The target is a DUF1828 domain-containing protein: MNADATLLVNSYLSWIQRTVTAEALNSTTAELTTPFLDRHNDHLQIYSEKLTSDLYLLTDDGYILAELKSSGVESRGRRREELFARLLAGHGVRLVGDELQVEASAHELGQKAHSLLQAMLGLDDMFVLAQPRSEPVFTDTVAKFLDAHDIRYTAQVKFSGRSGLDHLVDFVIPKSRSAPERVLQVVNHPRRDRVENLIFLATDTRAARGMAINYHVLLNDARQEISPDMISAFHAYDVSAEPWSRREEIAEALAA

The starting design is a 64-residue minibinder: EPLRVRLRVIPITIDGKPRLLLRIRLRRGDRRKTVRVTVDAESMPPEQVAHLARILIEHYALFL

A model of the two together, with the target as the first chain:
């Protein structure tokens, strides 16, 4: 091997060694931070869990599916499910619940960690160009509901929060003599992280505005049951939350 | 269990504009959450970044 080839190999290995870090989270679990970046320039992280003396589970802790959801990408289409399955199988990676996972012996840890990272990068790249499939449809459905009840609104409005963040609000209903300004957010695929983010929107924008705002959320229950815990979480922060099937129960409040 | 927080402020460029990516890792025991927020670098001096980070930490710690 000539001197330039040796330099290349050693330079690459030294760069990996300098940029990959690990942290023990407990006696059986470690976090690996890598120099590989997602489309938002966040370092990819993976987790190892020791199952036995010679068996480890490697996982992305649900990172990639969370990224797809935050980008509005619907993962349920048959064609997308087939592409997803082929990419994962090509890297020997499995989807278990919301997590990408691969098992490794102690001997295989490096190779399997690399396979998991390749699968994560492949999915991130493949779905970065995907168009949302269902969110615009549900938003349009809610807009038609508002129109049918003669409710005035402005769509897609930016509100500043006390944090300095701008938040995109789906519908704003102007204040009237009988009701304050109302904000309506629509959720096509209710998830706990979406609940937490919408509560942040409410608390952050409420603190920044000098007048009362009533916050409403409509949760699409056509494809999944809405847990009472989700509803209770919203109510704890003075956010009115209703399943879409019960939309008539809030129509008068929105029309005021 | 005490709340452990790691914050990184990462300069990035999106569409030719400078941005700051805030990555906040929250841990309480073996429960964890990572929050990522991107802001305009020019509108976010260091004191505003600290303010934003504090608000994000306070909020998302409630869900650990």
């Amino acid at each position: 091997m000539n001197a330039d080839a040796t330099l290349l190999v050693n330079s690459y290995l030294s760069w990996i060694q300098r940029t990959v870090t690990a942290e023990a989270l407990n006696s059986t679990t470690a976090e690996l931070t890598t120099p590989f970046l997602d489309r938002h320039n966040d370092h990819l992280q993976i987790y190892s869990e020791k199952l036995t003396s010679d068996l480890y589970l490697l996982t992305d802790d649900g990172y990639i599916l969370a990224e797809l959801k935050s980008s509005g990408v619907e993962s349920r289409g048959r064609r997308r499910e087939e592409l997803f399955a082929r990419l994962l199988a090509g890297h020997g990676v499995r989807l278990v619940g919301d997590e990408l996972q691969v098992e490794a012996s102690a001997h295989e840890l490096g190779q399997k960690a690399h396979s998991l990272l390749q699968a994560m990068l492949g999915l991130d790249d493949m779905f970065v160009l995907a168009q949302p499939r269902s969110e615009p449809v549900f938003t349009d459905t809610v807009a038609k509901f508002l129109d049918a009840h003669d409710i005035r609104y402005t769509a897609q409005v930016k509100f500043s929060g006390r944090s300095g963040l701008d938040h995109l609000v789906d519908f704003v209903i102007p204040k009237s003599r009988s009701a304050p300004e109302r904000v309506l957010q629509v959720v096509n695929h209710p998830r706990r992280d979406r609940v937490e983010n919408l509560i942040f929107l409410a608390t952050d924008t409420r603190a920044a505005r000098g007048m009362a705002i009533n916050y409403h959320v409509l949760l699409n229950d056509a494809r999944q049951e809405i847990s009472p815990d989700m509803i209770s979480a919203f109510h704890a922060y003075d956010v009115s939350a209703e399943p879409w099937s019960r939309r008539e129960e809030i129509a008068e409040a929105l029309a005021a | 269990e005490p709340l452990r927080v790691r914050l990184r402020v990462i300069p990035i460029t999106i569409d030719g504009k400078p941005r700051l990516l805030l990555r906040i890792r929250l841990r309480r025991g073996d429960r964890r959450k990572t929050v990522r927020v991107t802001v305009d670098a020019e509108s976010m001096p260091p004191e505003q970044v600290a303010h934003l980070a504090r608000i994000l930490i306070e909020h998302y710690a409630l869900f650990l």

Every structure and every change in binding described here is a computed prediction, not a measurement.

Binder M44 sits in a loop and has no stable contact with the target. Does M44F make this a better or a worse binder?

Prediction: A better binder. F44 rests against target G164, and the binder shifts, adding salt bridges from its R4 and R8 to target E23 and D42, and contact between its I10 and target H40. Glycine leaves the backbone accessible, which may suit a flat ring. This variant becomes the current lead.

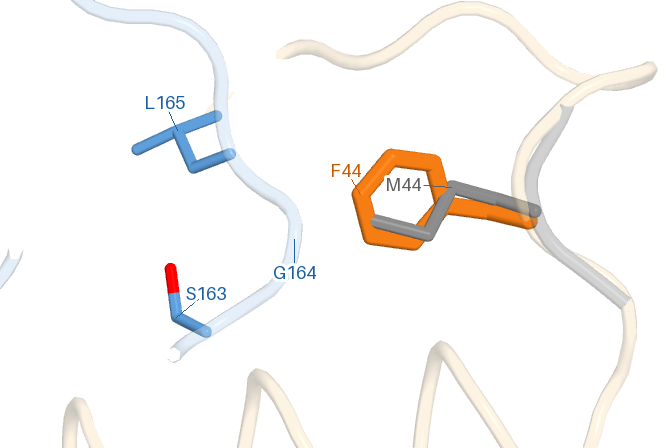
M44F near target S163, G164 and L165, with the old binder overlaid on the new pose, the old side chain gray, the new one orange and target residues blue. Dashes in these pictures mark polar contacts in a single prediction; the text counts only contacts that most of the models share.

In the binder's first strand, I10 now touches target H40. Would you expect I10Y to improve, impair or maintain binding?

Prediction: Likely maintains. Y10 lies against target D42 instead, apparently trading one contact for another of similar worth. The current lead keeps I10.

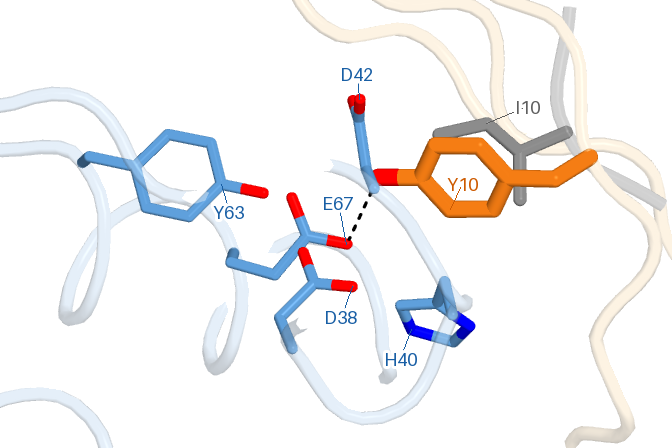
I10Y with target D38, H40, D42, Y63 and E67.

L52, in the binder's helix, nestles against target L165. Is L52H harmful or helpful to the complex?

Prediction: Very harmful. The binder can no longer be placed reliably on the target, so its new contacts are unknown. A rigid, polar ring may fit poorly where two leucines met. L52 stays.

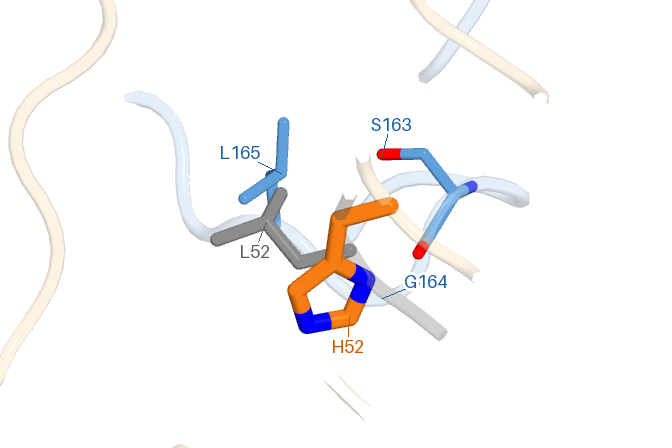
L52H beside target S163, G164 and L165.

Near the end of the binder's helix, F63 contacts target E196, I199 and Y237, while its backbone hydrogen-bonds to target R192. Would swapping the current lead for the F63Q variant improve our hit?

Prediction: No, a setback. Q63 only grazes the three residues the ring covered. The binder shifts, gaining a salt bridge from its E58 to target R162 but losing the contacts its R4, R8 and I10 picked up in step 1. Glutamine probably offers too little nonpolar surface for this patch.

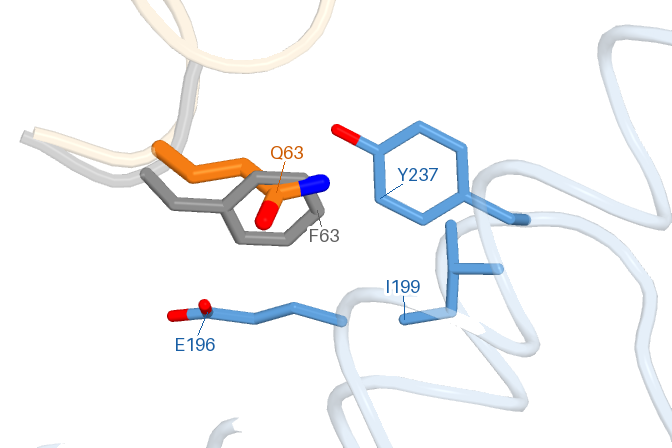
F63Q with target E196, I199 and Y237, the old binder overlaid on the new pose.

Back in the loop, binder F44 rests on target G164. Does adding a hydroxyl with F44Y give a better or a worse binder?

Prediction: A worse binder. Y44 hydrogen-bonds to the backbone of target G164 and L165, but binder R4 loses its salt bridge to target E23, and binder R23 its packing against target Y63. New hydrogen bonds must replace bonds to water, so these may gain too little to cover the losses.

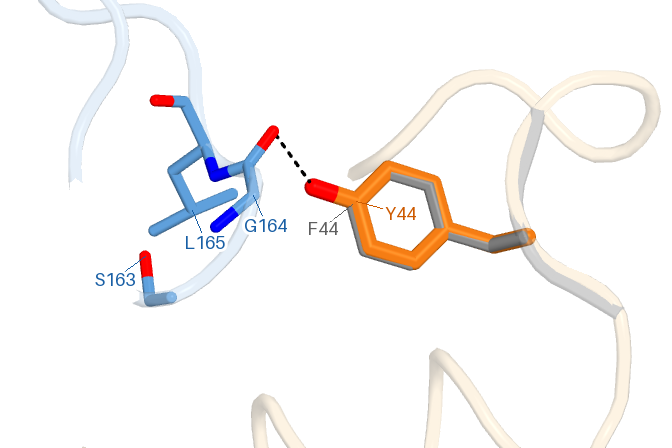
F44Y with target S163, G164 and L165, the old binder overlaid on the new pose.

H51, in the binder's helix, hydrogen-bonds to the backbone of target R162 and leans on target S163. Is H51N likely to improve, impair or maintain binding?

Prediction: Likely maintains. N51 hardly reaches either residue, and binder R54 comes close to the similarly charged target R162. Since neither change shows a clear cost, the histidine's contacts seem dispensable. The current lead is unchanged.

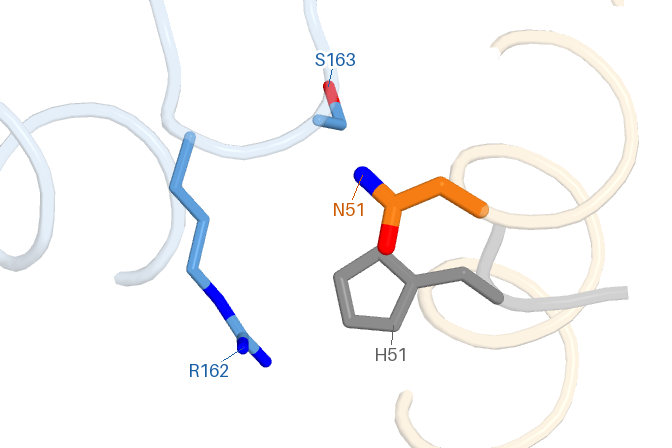
H51N next to target R162 and S163.

Along the binder's helix, L56 touches target F200, and Y60 lies against target E196 while hydrogen-bonding to N197. Binder F63 meets target R192, E196, I199 and Y237. Does L56Y/Y60N/F63W help or harm the complex?

Prediction: It harms it. Y56 and W63 keep their packing partners, but N60 makes no lasting contact and the backbone bond to target R192 disappears. The binder shifts, its R4 and I10 lose contacts, and its R23 moves a hydrogen bond from target Y63 to Q45. Losing Y60 is a plausible cause, though the three mutations cannot be separated here.

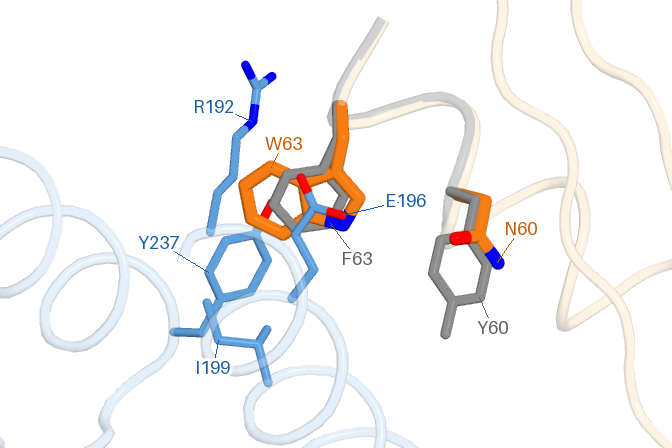
F63W and Y60N with target R192, E196, I199 and Y237, the old binder overlaid on the new pose.

K33, in the binder's third strand, forms a salt bridge with target E196. Binder I10 touches target H40, and binder F63 covers the patch around target I199. Would moving to I10L/K33H/F63L improve on the current lead?

Prediction: No, a large setback. No dependable bound arrangement emerges. Histidine is shorter than lysine and mostly uncharged, and leucine is smaller than phenylalanine, so two contacts with target E196 may weaken at once. None of the mutations is kept.

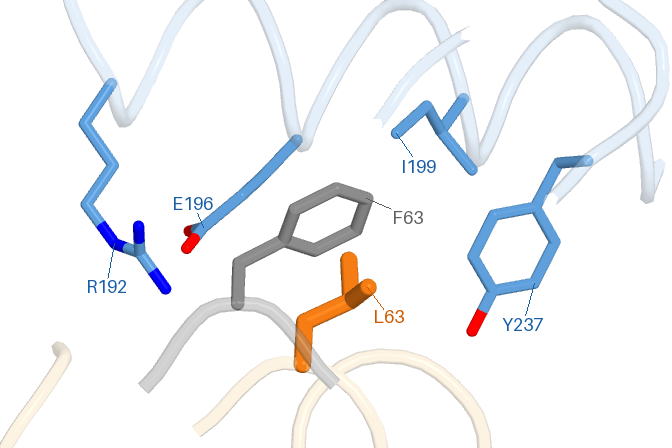
F63L with target R192, E196, I199 and Y237.

R25, in the binder's second strand, hydrogen-bonds to target Q45. What is your estimate for R25K: improved, impaired or maintained binding?

Prediction: Likely maintained. K25 bonds to the same glutamine, suggesting that either long, positive hydrogen-bond donor will serve. The current lead retains R25.

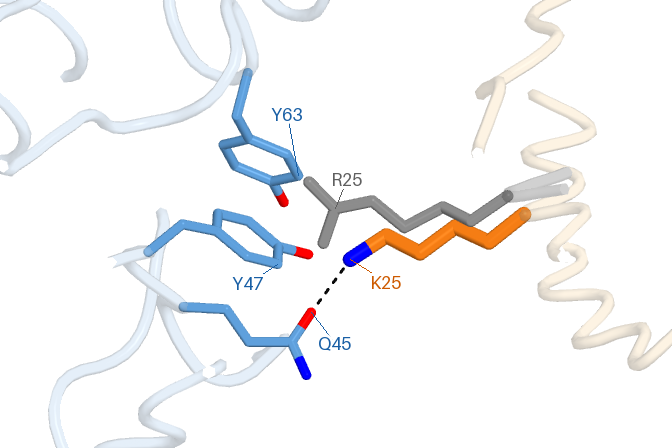
R25K near target Q45, Y47 and Y63.

Binder I10 still sits against target H40. Is I10L on its own harmful or helpful?

Prediction: Neither; roughly neutral. L10 preserves the contact, as one might expect from so similar a side chain, while binder R23 and Y60 add packing against target E67 and N197, respectively. The mutation is not adopted, but it points to K33H, F63L or their combination as the likelier trouble in step 8.

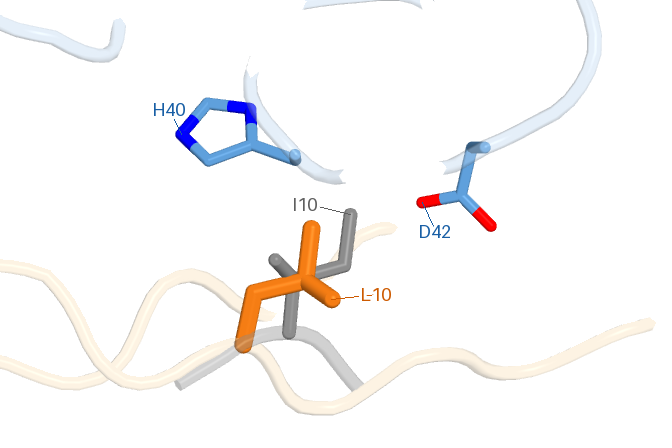
I10L beside target H40 and D42.

I55, in the binder's helix, fits against target R162, S163 and F200. Would trimming it with I55V improve our hit?

Prediction: No, it's a lateral change. V55 reaches all three partners, so a smaller hydrophobic side chain appears sufficient. Elsewhere, binder L21 and D30 pick up target S70 and L25, while binder I12 lets go of target H40. I55 stays.

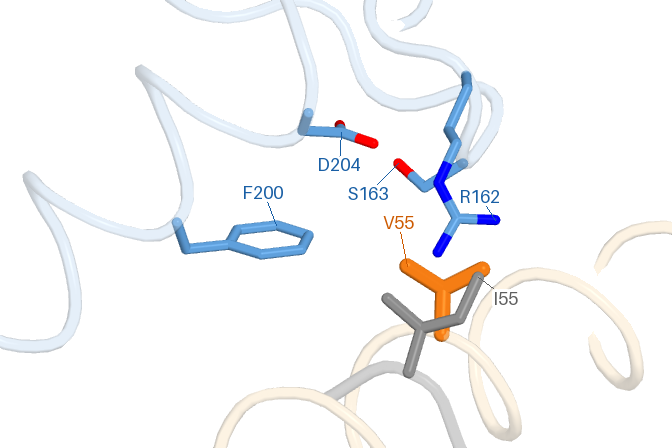
I55V among target R162, S163, F200 and D204.

R6, in the binder's first strand, only brushes target E23, E31 and Q45. Does R6T turn the current lead into a better or a worse binder?

Prediction: Neither; it stays comparable. T6 has no persistent contact, and the arginine probably had little to lose. The mutation is set aside.

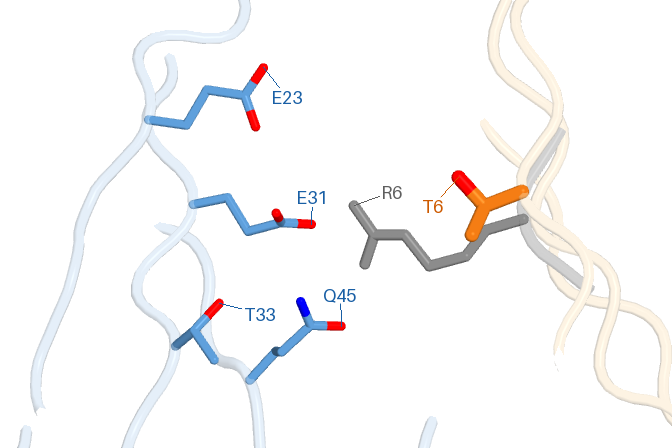
R6T with target E23, E31, T33 and Q45.

In the binder's second strand, L21 makes glancing contact with target E67. Should we expect L21H to improve, impair or maintain binding?

Prediction: Likely improves. H21 finds no stable partner in this model, and binder R36 stops touching target S70, so the contacts do not explain the gain. L21H joins M44F in the current lead.

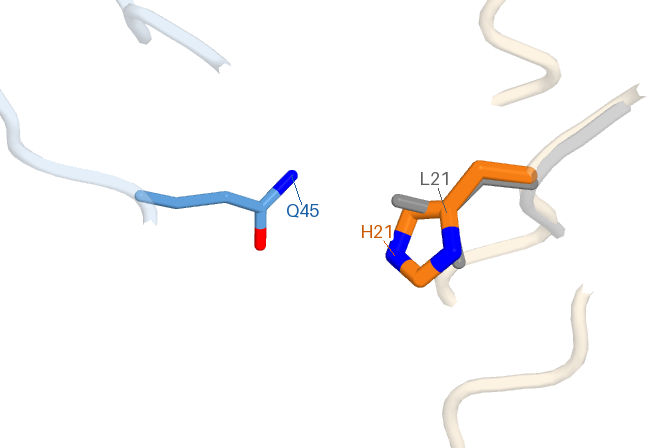
L21H near target Q45, the old binder overlaid on the new pose.

Binder D30 and S43 lie in loops and Q48 in the helix, none in regular contact with the target. Is D30R/S43R/Q48K harmful or helpful to the complex?

Prediction: Helpful. R43 forms a salt bridge with target D166 and a hydrogen bond to the backbone of target G164, while R30 and K48 remain free. The binder shifts, bringing its R27 into a salt bridge with target D61 and its R32 against that same residue. Extra positive charge may suit this acidic site, though no single mutation can take the credit. All three are carried forward.

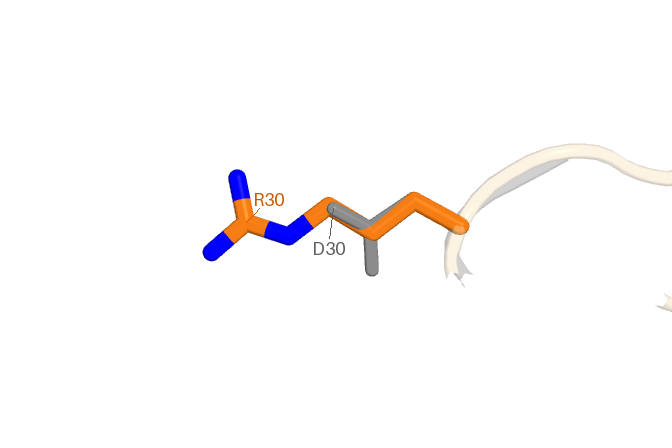
D30R, with the old binder overlaid on the new pose and no target residue close enough to draw.

Binder L52 still meets target L165 from the helix. Would swapping the current lead for the L52T variant be an improvement?

Prediction: No, a sideways move. T52 keeps that contact and hydrogen-bonds to the backbone of target S163, while binder L56 also reaches target L165. Threonine is polar too, so histidine's problem in step 3 may have been size or shape, although the surrounding design has changed since then.

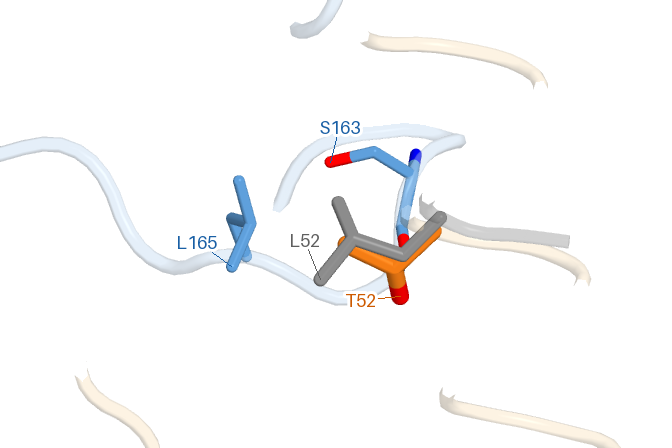
L52T next to target S163 and L165.

From its loop, binder R43 pairs with target D166 and bonds to the backbone of target G164. Do you expect R43M to improve, impair or maintain binding?

Prediction: Likely maintains. M43 gives up both interactions with no clear penalty, perhaps because water competes well for these polar groups. The gain in step 14 therefore seems not to depend on this salt bridge. R43 remains in the current lead.

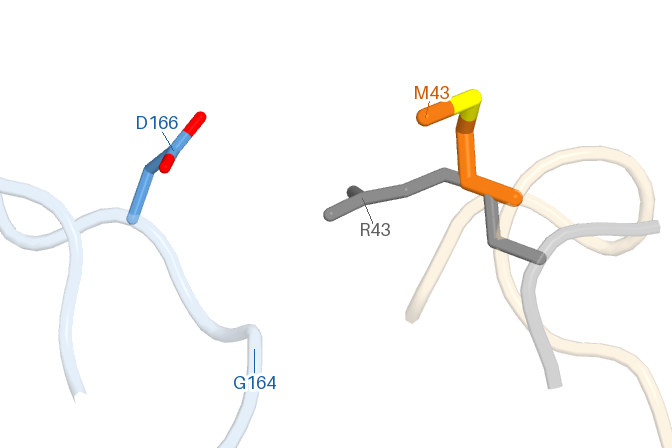
R43M with target G164 and D166.

Binder K33 reaches from the third strand to pair its charge with target E196. Does K33R help or harm the complex?

Prediction: Neither; about neutral. R33 holds the salt bridge, touches target D193 and hydrogen-bonds to target N197. The shared positive charge may matter more than these additions, and K33 stays.

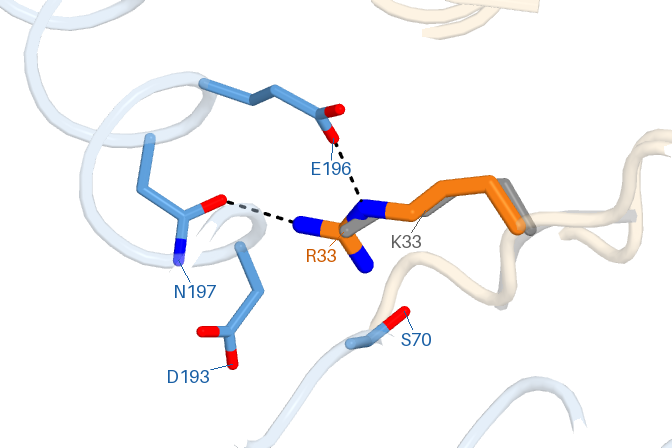
K33R with target S70, D193, E196 and N197.

Binder K33 and R43 form salt bridges with target E196 and D166, and binder I55 sits against target R162, S163 and F200. Would the K33L/R43G/I55R variant improve our hit?

Prediction: No, a large setback. L33 touches target E196 without balancing its charge, and G43 loses contact. R55 leaves target F200 and puts a positive charge beside target R162. Since R43M is tolerated, suspicion falls on the other two mutations, although glycine could also loosen the loop.

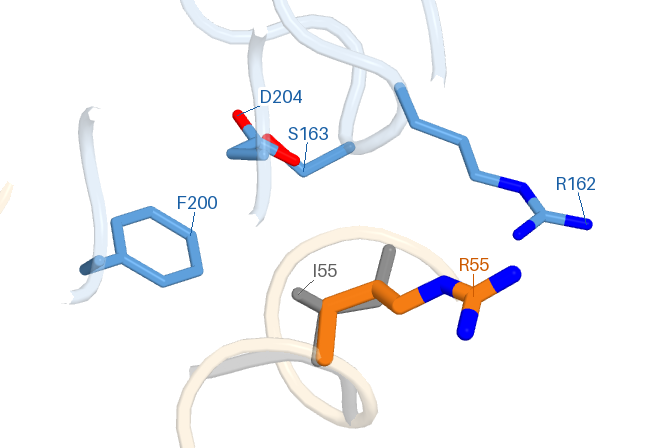
I55R among target R162, S163, F200 and D204.

The best design overall comes from step 14. It carries L21H/D30R/S43R/M44F/Q48K and is predicted to bind far better than the start, with a confidently modelled interface.

Its sequence is: EPLRVRLRVIPITIDGKPRLHLRIRLRRGRRRKTVRVTVDAERFPPEKVAHLARILIEHYALFL

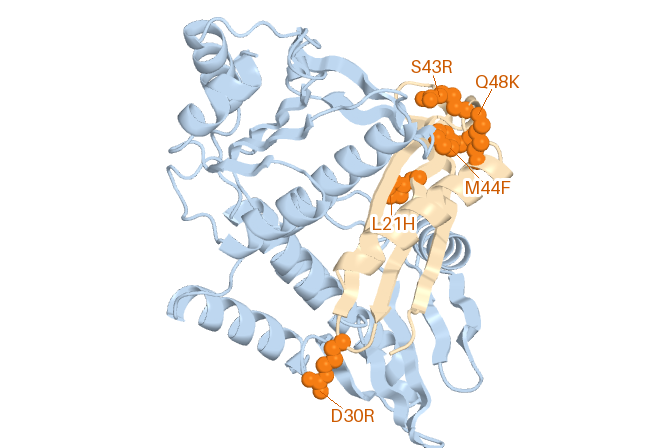
The whole final complex, with the target pale blue, the binder pale orange and side chains that differ from the start as orange spheres.

The predictions favor a binder helix with a largely hydrophobic face. Binder L52, I55 and L56 cover target L165 and F200, while binder H59, Y60, L62 and F63 meet the region around target E196, I199 and Y237. Phenylalanine is the preferred side chain among those tried at binder position 63, and also at 44, against target G164. Compact substitutes are tolerated, namely threonine at 52 and valine at 55.

Around that face, the models favor positive charges and hydrogen-bond donors. Lysine or arginine at binder position 33 pairs with target E196, and either at 25 bonds to target Q45. Binder R27, R32 and R36 engage the target's acidic D38, D42, D61, E67 and E99. Histidine is preferred to leucine at binder position 21 and bonds to target D42 in the final model, while binder positions 6, 10, 43 and 51 accept the single mutations tried.

The predictions argue against histidine at binder position 52, glutamine at 63 and tyrosine at 44. More tentatively, because the evidence comes from combined mutations, they also discourage removing the charge at 33, giving up the ring at 60, or placing a positive charge at 55 beside target R162.